Side-chain swaps in a minibinder against a PadR-family regulator

The chemical problem at this site is how to cover leucine, isoleucine and phenylalanine side chains that lie among lysines, arginines and polar loop groups. A binder has to bury the greasy surface without stranding its polar neighbours away from water. The target is the transcription regulator PadR N-terminal domain-containing protein from an unclassified Candidatus Bathyarchaeota archaeon.

Target sequence, possibly a single domain of the protein: MVKVPDMFIHGLERPIILWLLSHRPRHGYELILEFKRLTGRKLKPSIVYPFLHKLERNGFASGKWVEKGRRRIRYYSLTTKGEDLLRRIRKLFNKPLREVLLDMVSKRESSS

Starting binder, 64 residues: RRRSRRARRRRLLAAYLRDNVDYKALSPGEYERALDIADEIQEANPDLDPGAVIWQALIRLALQ

Modelled complex:
């Protein structure tokens, strides 16, 4: 049985970003905070924002400005094409990773 | 010398892939192409963690 060590989480920044976007629209800073909550590791802005922009440019995500107080924040959500990309990537997740990610999302939804 | 180092790197990346990814979801051709992409990424980013290299390669493959 494979454990889920800290090193297992290395390299999963982009897959976890895709996973988080599939559950609801999110902005870049929120992804950084949620990634840290889920993994204990800080997600670098230099990974998050270029990846979000790449997804948007290629039609996998769409961004929308949302006013929040005095600021405008750009929220991203997956397009149909982005959902298909995630579906293909999820087939590559081994069983321990699938269970960890599903448990994390389910726990958050029930508490909200 | 470079060929030797590249061959060792590729074997390390392949071991990482098999240990951390449900690689059976890839065809043999996709598996080899993922490693080709991973080798390119690692060459351009020598200090990048092998897990990051592999998942970037898998995403790049999936985008095609």
């Amino acid at each position: 049985m494979v454990k889920v060590p800290d090193m297992f989480i290395h390299g999963l920044e982009r897959p976890i970003i895709l996973w988080l976007l599939s559950h609801r629209p999110r902005h870049g800073y929120e992804l950084i905070l949620e990634f840290k909550r889920l993994t204990g590791r800080k997600l670098k802005p230099s990974i998050v924002y270029p990846f979000l922009h790449k997804l948007e440019r290629n039609g996998f995500a769409s961004g929308k400005w949302v006013e929040k107080g005095r600021r405008r924040i750009r929220y991203y959500s997956l397009t149909t094409k982005g959902e298909d990309l995630l579906r293909r990537i999820r087939k590559l997740f081994n069983k321990p990773l699938r269970e960890v990610l599903l448990d994390m999302v389910s726990k958050r939804e029930s508490s909200s | 010398r470079r060929r030797s180092r590249r061959a060792r790197r590729r074997r390390l990346l392949a071991a990482y892939l098999r240990d951390n990814v449900d690689y059976k979801a890839l065809s043999p051709g996709e598996y080899e192409r993922a490693l080709d992409i991973a080798d390119e990424i690692q060459e351009a980013n020598p200090d990048l963690d092998p897990g990051a290299v592999i998942w970037q390669a898998l995403i790049r493959l999936a985008l095609q």

The binder meets the target mainly through its third helix and its loops. Every structure and binding outcome described here is computed, not measured.

1. The first candidate is p.Ala25Tyr, at a binder loop position where the alanine methyl rests against the target's Lys91. Predicted affinity worsens sharply from that of the starting design. No reliable bound arrangement emerges, so there are no new contacts to inspect, but a phenol ring may simply need more room than this spot offers.

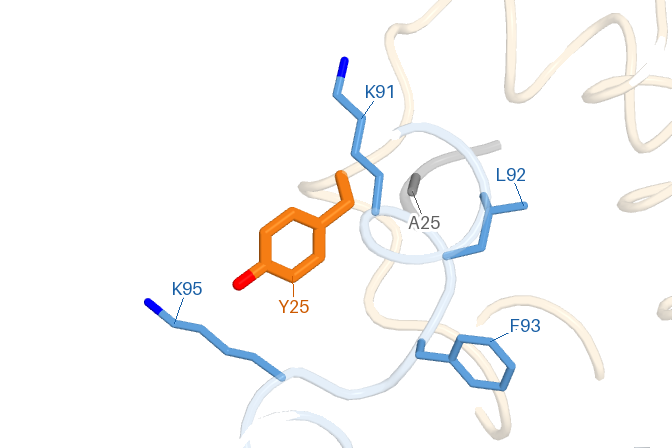
The p.Ala25Tyr swap near target Lys91, Leu92 and Phe93, with the old side chain gray, the new one orange and target residues blue. Throughout, dashed lines are the polar contacts of just the one model drawn; the text follows the consensus of the predictions, so the two can differ.

2. The swap p.Asp49Ala removes a loop carboxylate that lies against the target's His10. In silico, affinity declines steeply relative to the current lead, still the starting design, and the binder's placement becomes uncertain. Aspartate may be needed as a polar partner for histidine, or to organise the loop just ahead of helix 3.

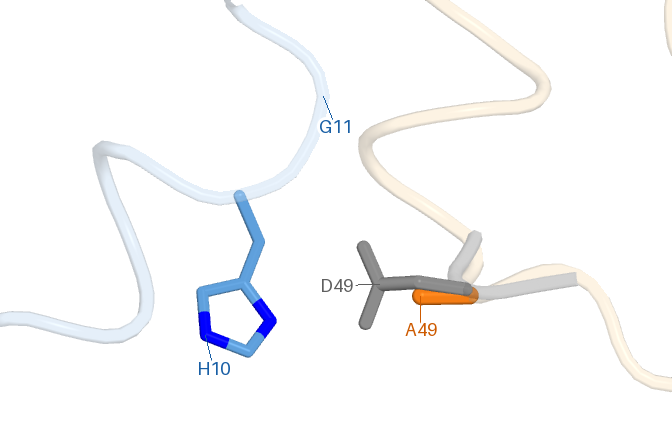
The p.Asp49Ala variant laid onto the earlier pose, beside target His10 and Gly11.

3. In p.Val21Ser, a loop valine that touches the target's Leu92 becomes small and polar. The interface is predicted to bind far worse, with no well-defined complex. A hydroxyl is presumably poor company for leucine, since it costs something to dehydrate and offers little nonpolar surface in return.

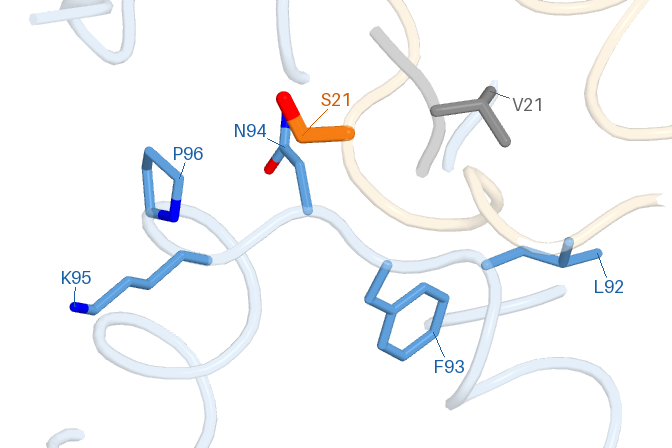
The p.Val21Ser variant superposed on the earlier pose, with target Leu92, Phe93 and Asn94.

4. On helix 3, p.Ile59Leu rearranges a side chain that sits against the target's Phe51 and Ile89. In this binder it is a large setback for predicted binding, and the model settles on no convincing placement. The two residues are isomers, so shape is the likely issue: leucine branches one carbon farther from the backbone.

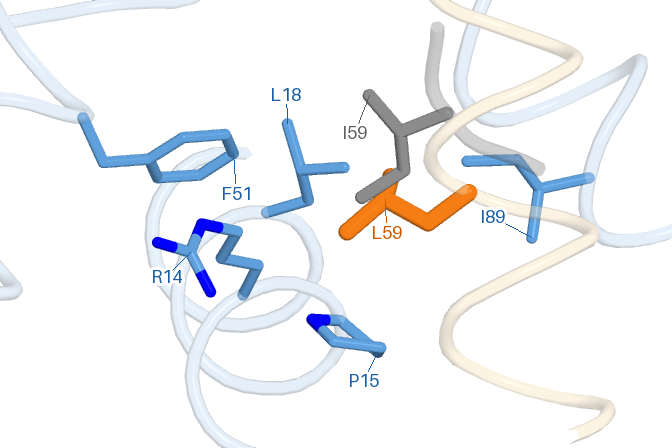
The p.Ile59Leu swap among target Arg14, Pro15, Phe51 and Ile89.

5. The swap p.Ile59Val shortens that same isoleucine, which faces target Phe51 and Ile89, by one carbon. Computed binding comes out stronger, and this candidate becomes the current lead. Valine keeps Phe51 and trades Ile89 for the target's Arg14 and Pro15. Elsewhere, binder Asp49 gains a hydrogen bond to target His10, while binder Trp55 loses touch with Pro15. A smaller residue that retains the beta branch may let the helix seat a little differently.

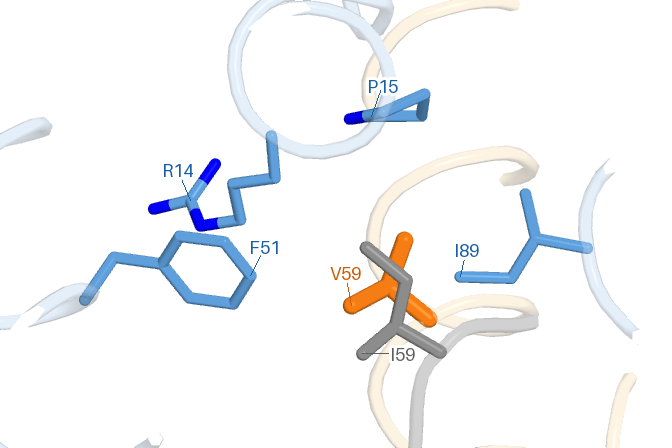
The p.Ile59Val swap with target Arg14, Pro15, Phe51 and Ile89.

6. With p.Trp55Ile, helix 3 gives up an indole that spans the target's Gly11, Leu12, Leu92, Phe93 and Leu97. Affinity is expected to sink far below that of the current lead. The complex is poorly defined, and I suspect that isoleucine, although hydrophobic, is too small to bridge these separate stretches of the target chain.

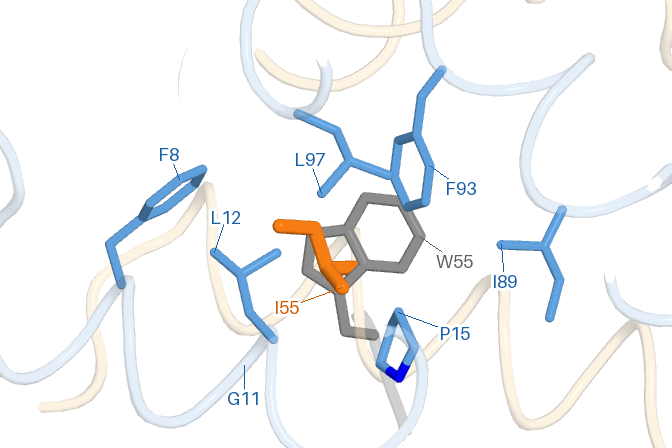
The p.Trp55Ile swap near target Gly11, Leu12, Phe93 and Leu97.

7. Next is p.Asp49Val, replacing the aspartate now hydrogen-bonded to target His10. Predicted affinity worsens greatly. The binder shifts, and the valine only grazes target Met104. Binder Ala25 leaves target Lys91, binder Trp55 exchanges target Gly11 for Pro15, and binder Val21 picks up target Phe93. The hydrogen bond from binder Asn20 to target Asn94 becomes one between backbones. These gains apparently cannot make up for the losses, including the polar contact with His10.

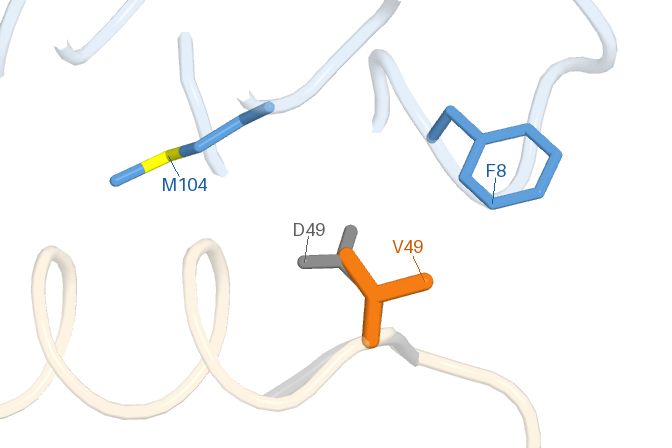
The p.Asp49Val swap with the old binder laid onto the new pose, showing target Phe8 and Met104.

8. The swap p.Gln56Met puts a thioether in place of a helix 3 amide, on a side chain that lies along the target's Arg14. In silico, affinity falls a long way below that of the current lead, and no trustworthy pose remains. Methionine has similar reach, which suggests that glutamine's polarity matters beside arginine, although the lead shows no hydrogen bond between them.

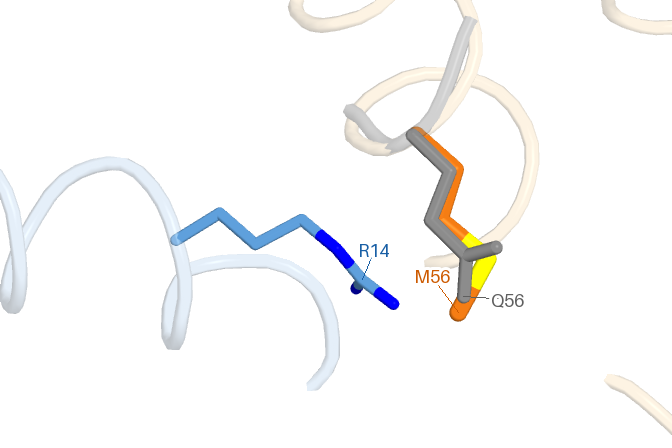
The p.Gln56Met variant placed on the earlier pose, next to target Arg14.

9. In helix 1, p.Asn20Thr changes a residue whose backbone hydrogen-bonds to target Asn94 in the current lead. The modelled interface binds far worse and cannot be placed with confidence. A backbone contact does not explain this side-chain preference, though threonine's beta branch might disturb the local conformation.

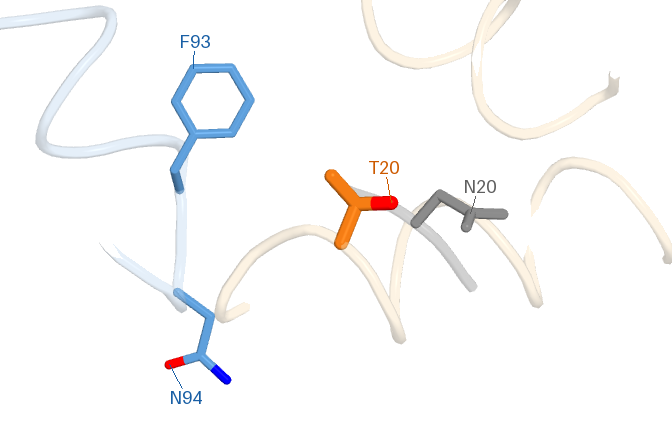
The p.Asn20Thr swap beside target Phe93 and Asn94.

10. The candidate p.Trp55Arg puts a flexible cation where the indole meets target Gly11, Leu12, Leu92, Phe93 and Leu97. It is a severe setback for predicted binding, leaving no credible docking geometry. Arginine has length and isoleucine has hydrophobicity, but this patch seems to call for a broad nonpolar face, which neither supplies.

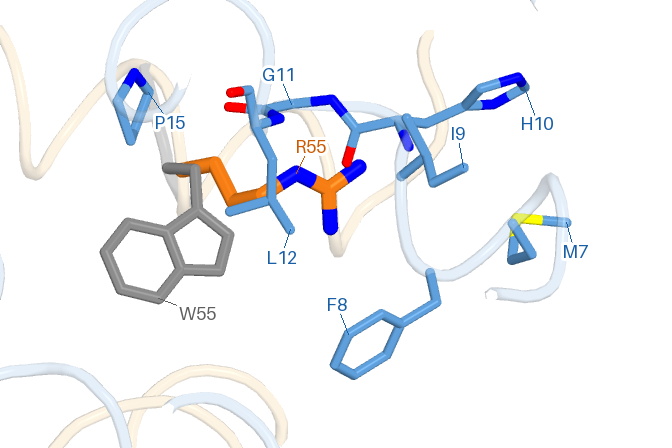
The p.Trp55Arg variant overlaid on the earlier pose, with target Phe8, Gly11, Leu12 and Pro15.

11. Near the end of helix 3, p.Ala62Gly alters a residue that touches target Ile89 and hydrogen-bonds through its backbone to target Arg88. Computed binding comes out much weaker than for the current lead, and the pose is unresolved. Glycine could make the same hydrogen bond, so lost methyl packing or a floppier helix is the likelier cause.

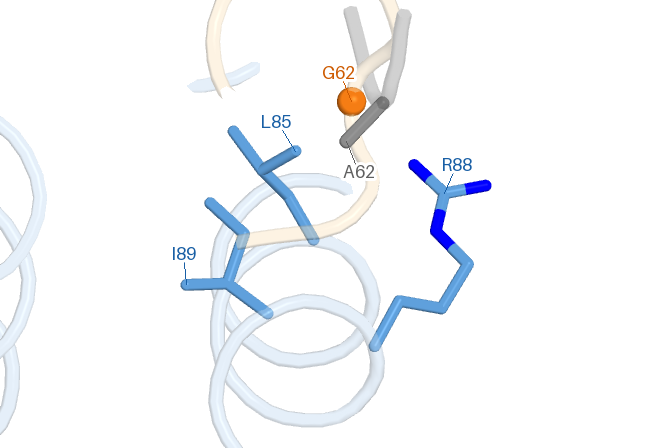
The p.Ala62Gly variant laid onto the earlier pose, near target Leu85, Arg88 and Ile89.

12. Early in helix 3, p.Gly51Leu adds a side chain where the binder only brushes the target's His10 and Gly11. Affinity is expected to drop far below that of the current lead, and the model offers no dependable complex. Glycine's value here may be the clearance it leaves for the target loop.

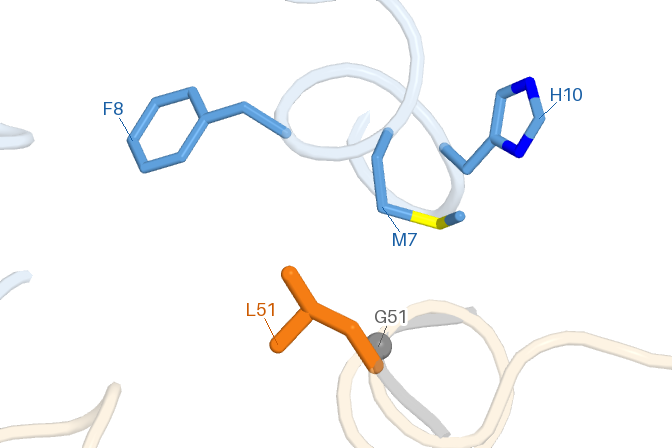
The p.Gly51Leu variant superposed on the earlier pose, with target Met7, Phe8 and His10.

13. The swap p.Asp22Asn neutralises a loop residue that rests on target Leu92 and shares a backbone-to-backbone hydrogen bond with it. Predicted affinity improves, and the swap joins Val59 in the current lead. Asparagine preserves those contacts, adds a hydrogen bond to the backbone of target Lys91, and meets target Asn94 through packing and a bond from its own backbone. The amide can donate to a carbonyl, as a carboxylate cannot, which plausibly explains the gain.

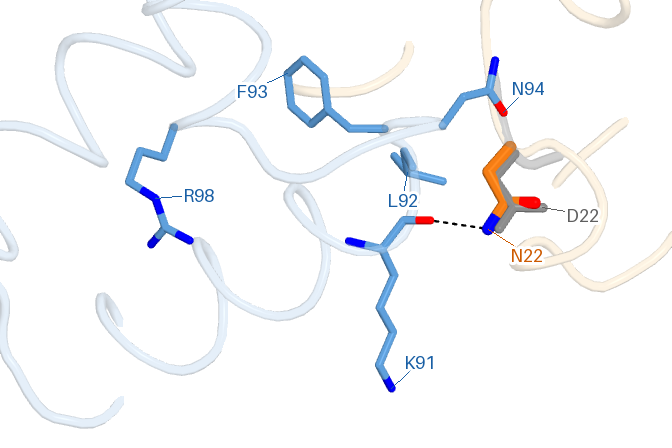
The p.Asp22Asn swap with target Lys91, Leu92, Asn94 and Arg98.

14. With p.Leu58Phe, an aromatic ring replaces a helix 3 leucine that leans on the target's Leu92. In silico, affinity declines drastically relative to the current lead, and the binding mode is uncertain. Binder Val21, Leu26 and Trp55 also gather around Leu92, so a rigid ring may be hard to accommodate.

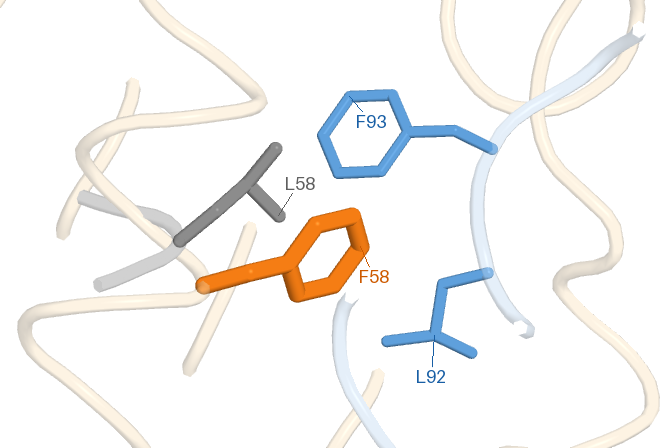
The p.Leu58Phe swap beside target Leu92 and Phe93.

15. The candidate p.Leu63Met changes the far end of helix 3, where leucine contacts the target's Lys54, Phe60 and Leu85. The interface is predicted to bind better, and Met63 is carried forward with Asn22 and Val59. Methionine has the same partners, while binder Asn22 loses its backbone bond to target Asn94 and binder Val59 leaves target Arg14. The contacts alone do not explain the improvement; perhaps an unbranched, flexible chain fits this surface more comfortably.

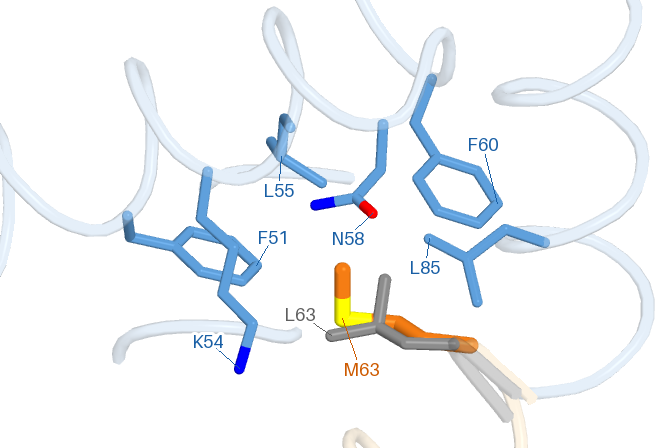
The p.Leu63Met swap among target Phe51, Lys54, Phe60 and Leu85.

16. The swap p.Leu58Phe is now made with Met63 present, again replacing the leucine against target Leu92. Computed binding comes out weaker than for the current lead, so leucine stays. This time the complex is defined, and the ring touches Leu92 without gaining another partner. The penalty is milder, but both backgrounds suggest that the extra bulk fits poorly.

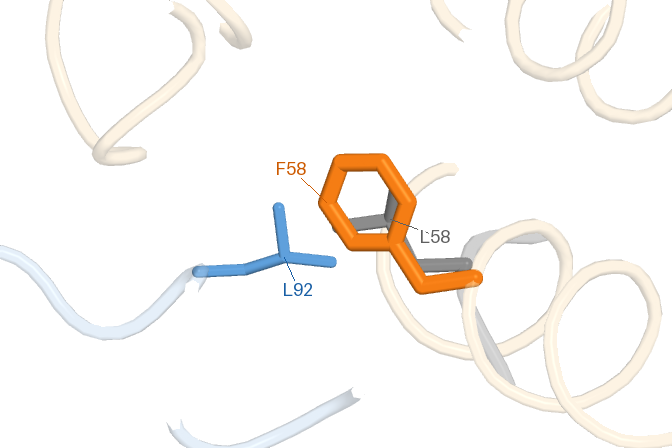
The p.Leu58Phe swap against target Leu92.

17. With p.Val59Ile, the starting residue returns where valine touches target Pro15 and Phe51. Affinity is expected to stay about level with that of the current lead, which keeps its valine. Isoleucine holds Pro15, leaves Phe51 and reaches target Arg14 and Ile89. Valine's earlier advantage therefore seems to depend on context: with Asn22 and Met63 in the binder, either beta-branched residue serves.

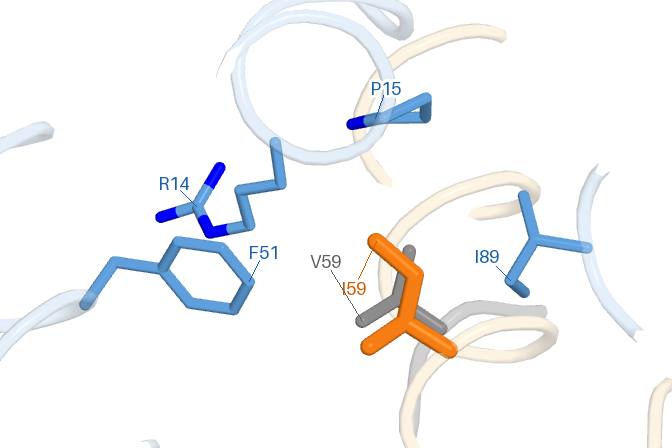
The p.Val59Ile swap with target Arg14, Pro15, Phe51 and Ile89.

The best design overall is candidate 15, p.Asp22Asn/p.Ile59Val/p.Leu63Met. It is predicted to bind far better than the start, through a confidently modelled interface.

Final sequence: RRRSRRARRRRLLAAYLRDNVNYKALSPGEYERALDIADEIQEANPDLDPGAVIWQALVRLAMQ

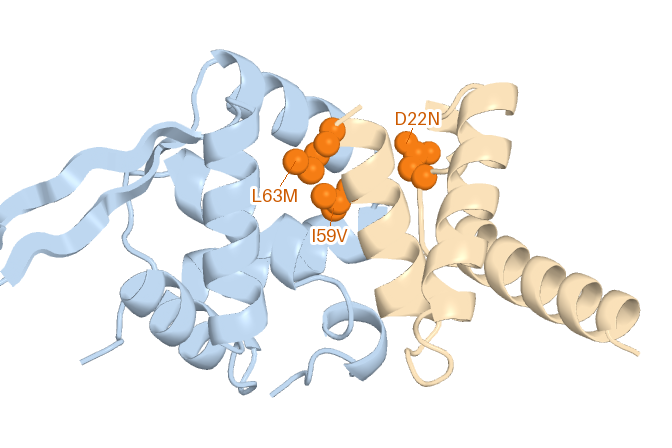
The whole final complex, with the target pale blue, the binder pale orange and the side chains that differ from the start as orange spheres.

For this target, the predictions favor a closely fitted hydrophobic face on binder helix 3. That means the broad ring of Trp55 bridging the target's Leu12 and Leu92 regions, leucine at 58, a beta-branched valine or isoleucine at 59, alanine at 62, and flexible methionine at 63 against target Lys54, Phe60 and Leu85. From the binder's loop, nonpolar Val21 and Leu26 complete the cover over target Leu92, although position 26 is untested.

Around that face, the predictions favor particular polar residues on the binder: Asn22 bonding to the backbone of target Lys91, Asp49 paired with target His10, Gln56 beside target Arg14, and Asn20 near target Asn94. They argue against adding bulk at binder positions 25, 51 and 58, putting leucine at 59, threonine at 20 or glycine at 62, and replacing the tryptophan with something small or charged. They also disfavor a small polar residue at 21 and nonpolar ones at 49 and 56.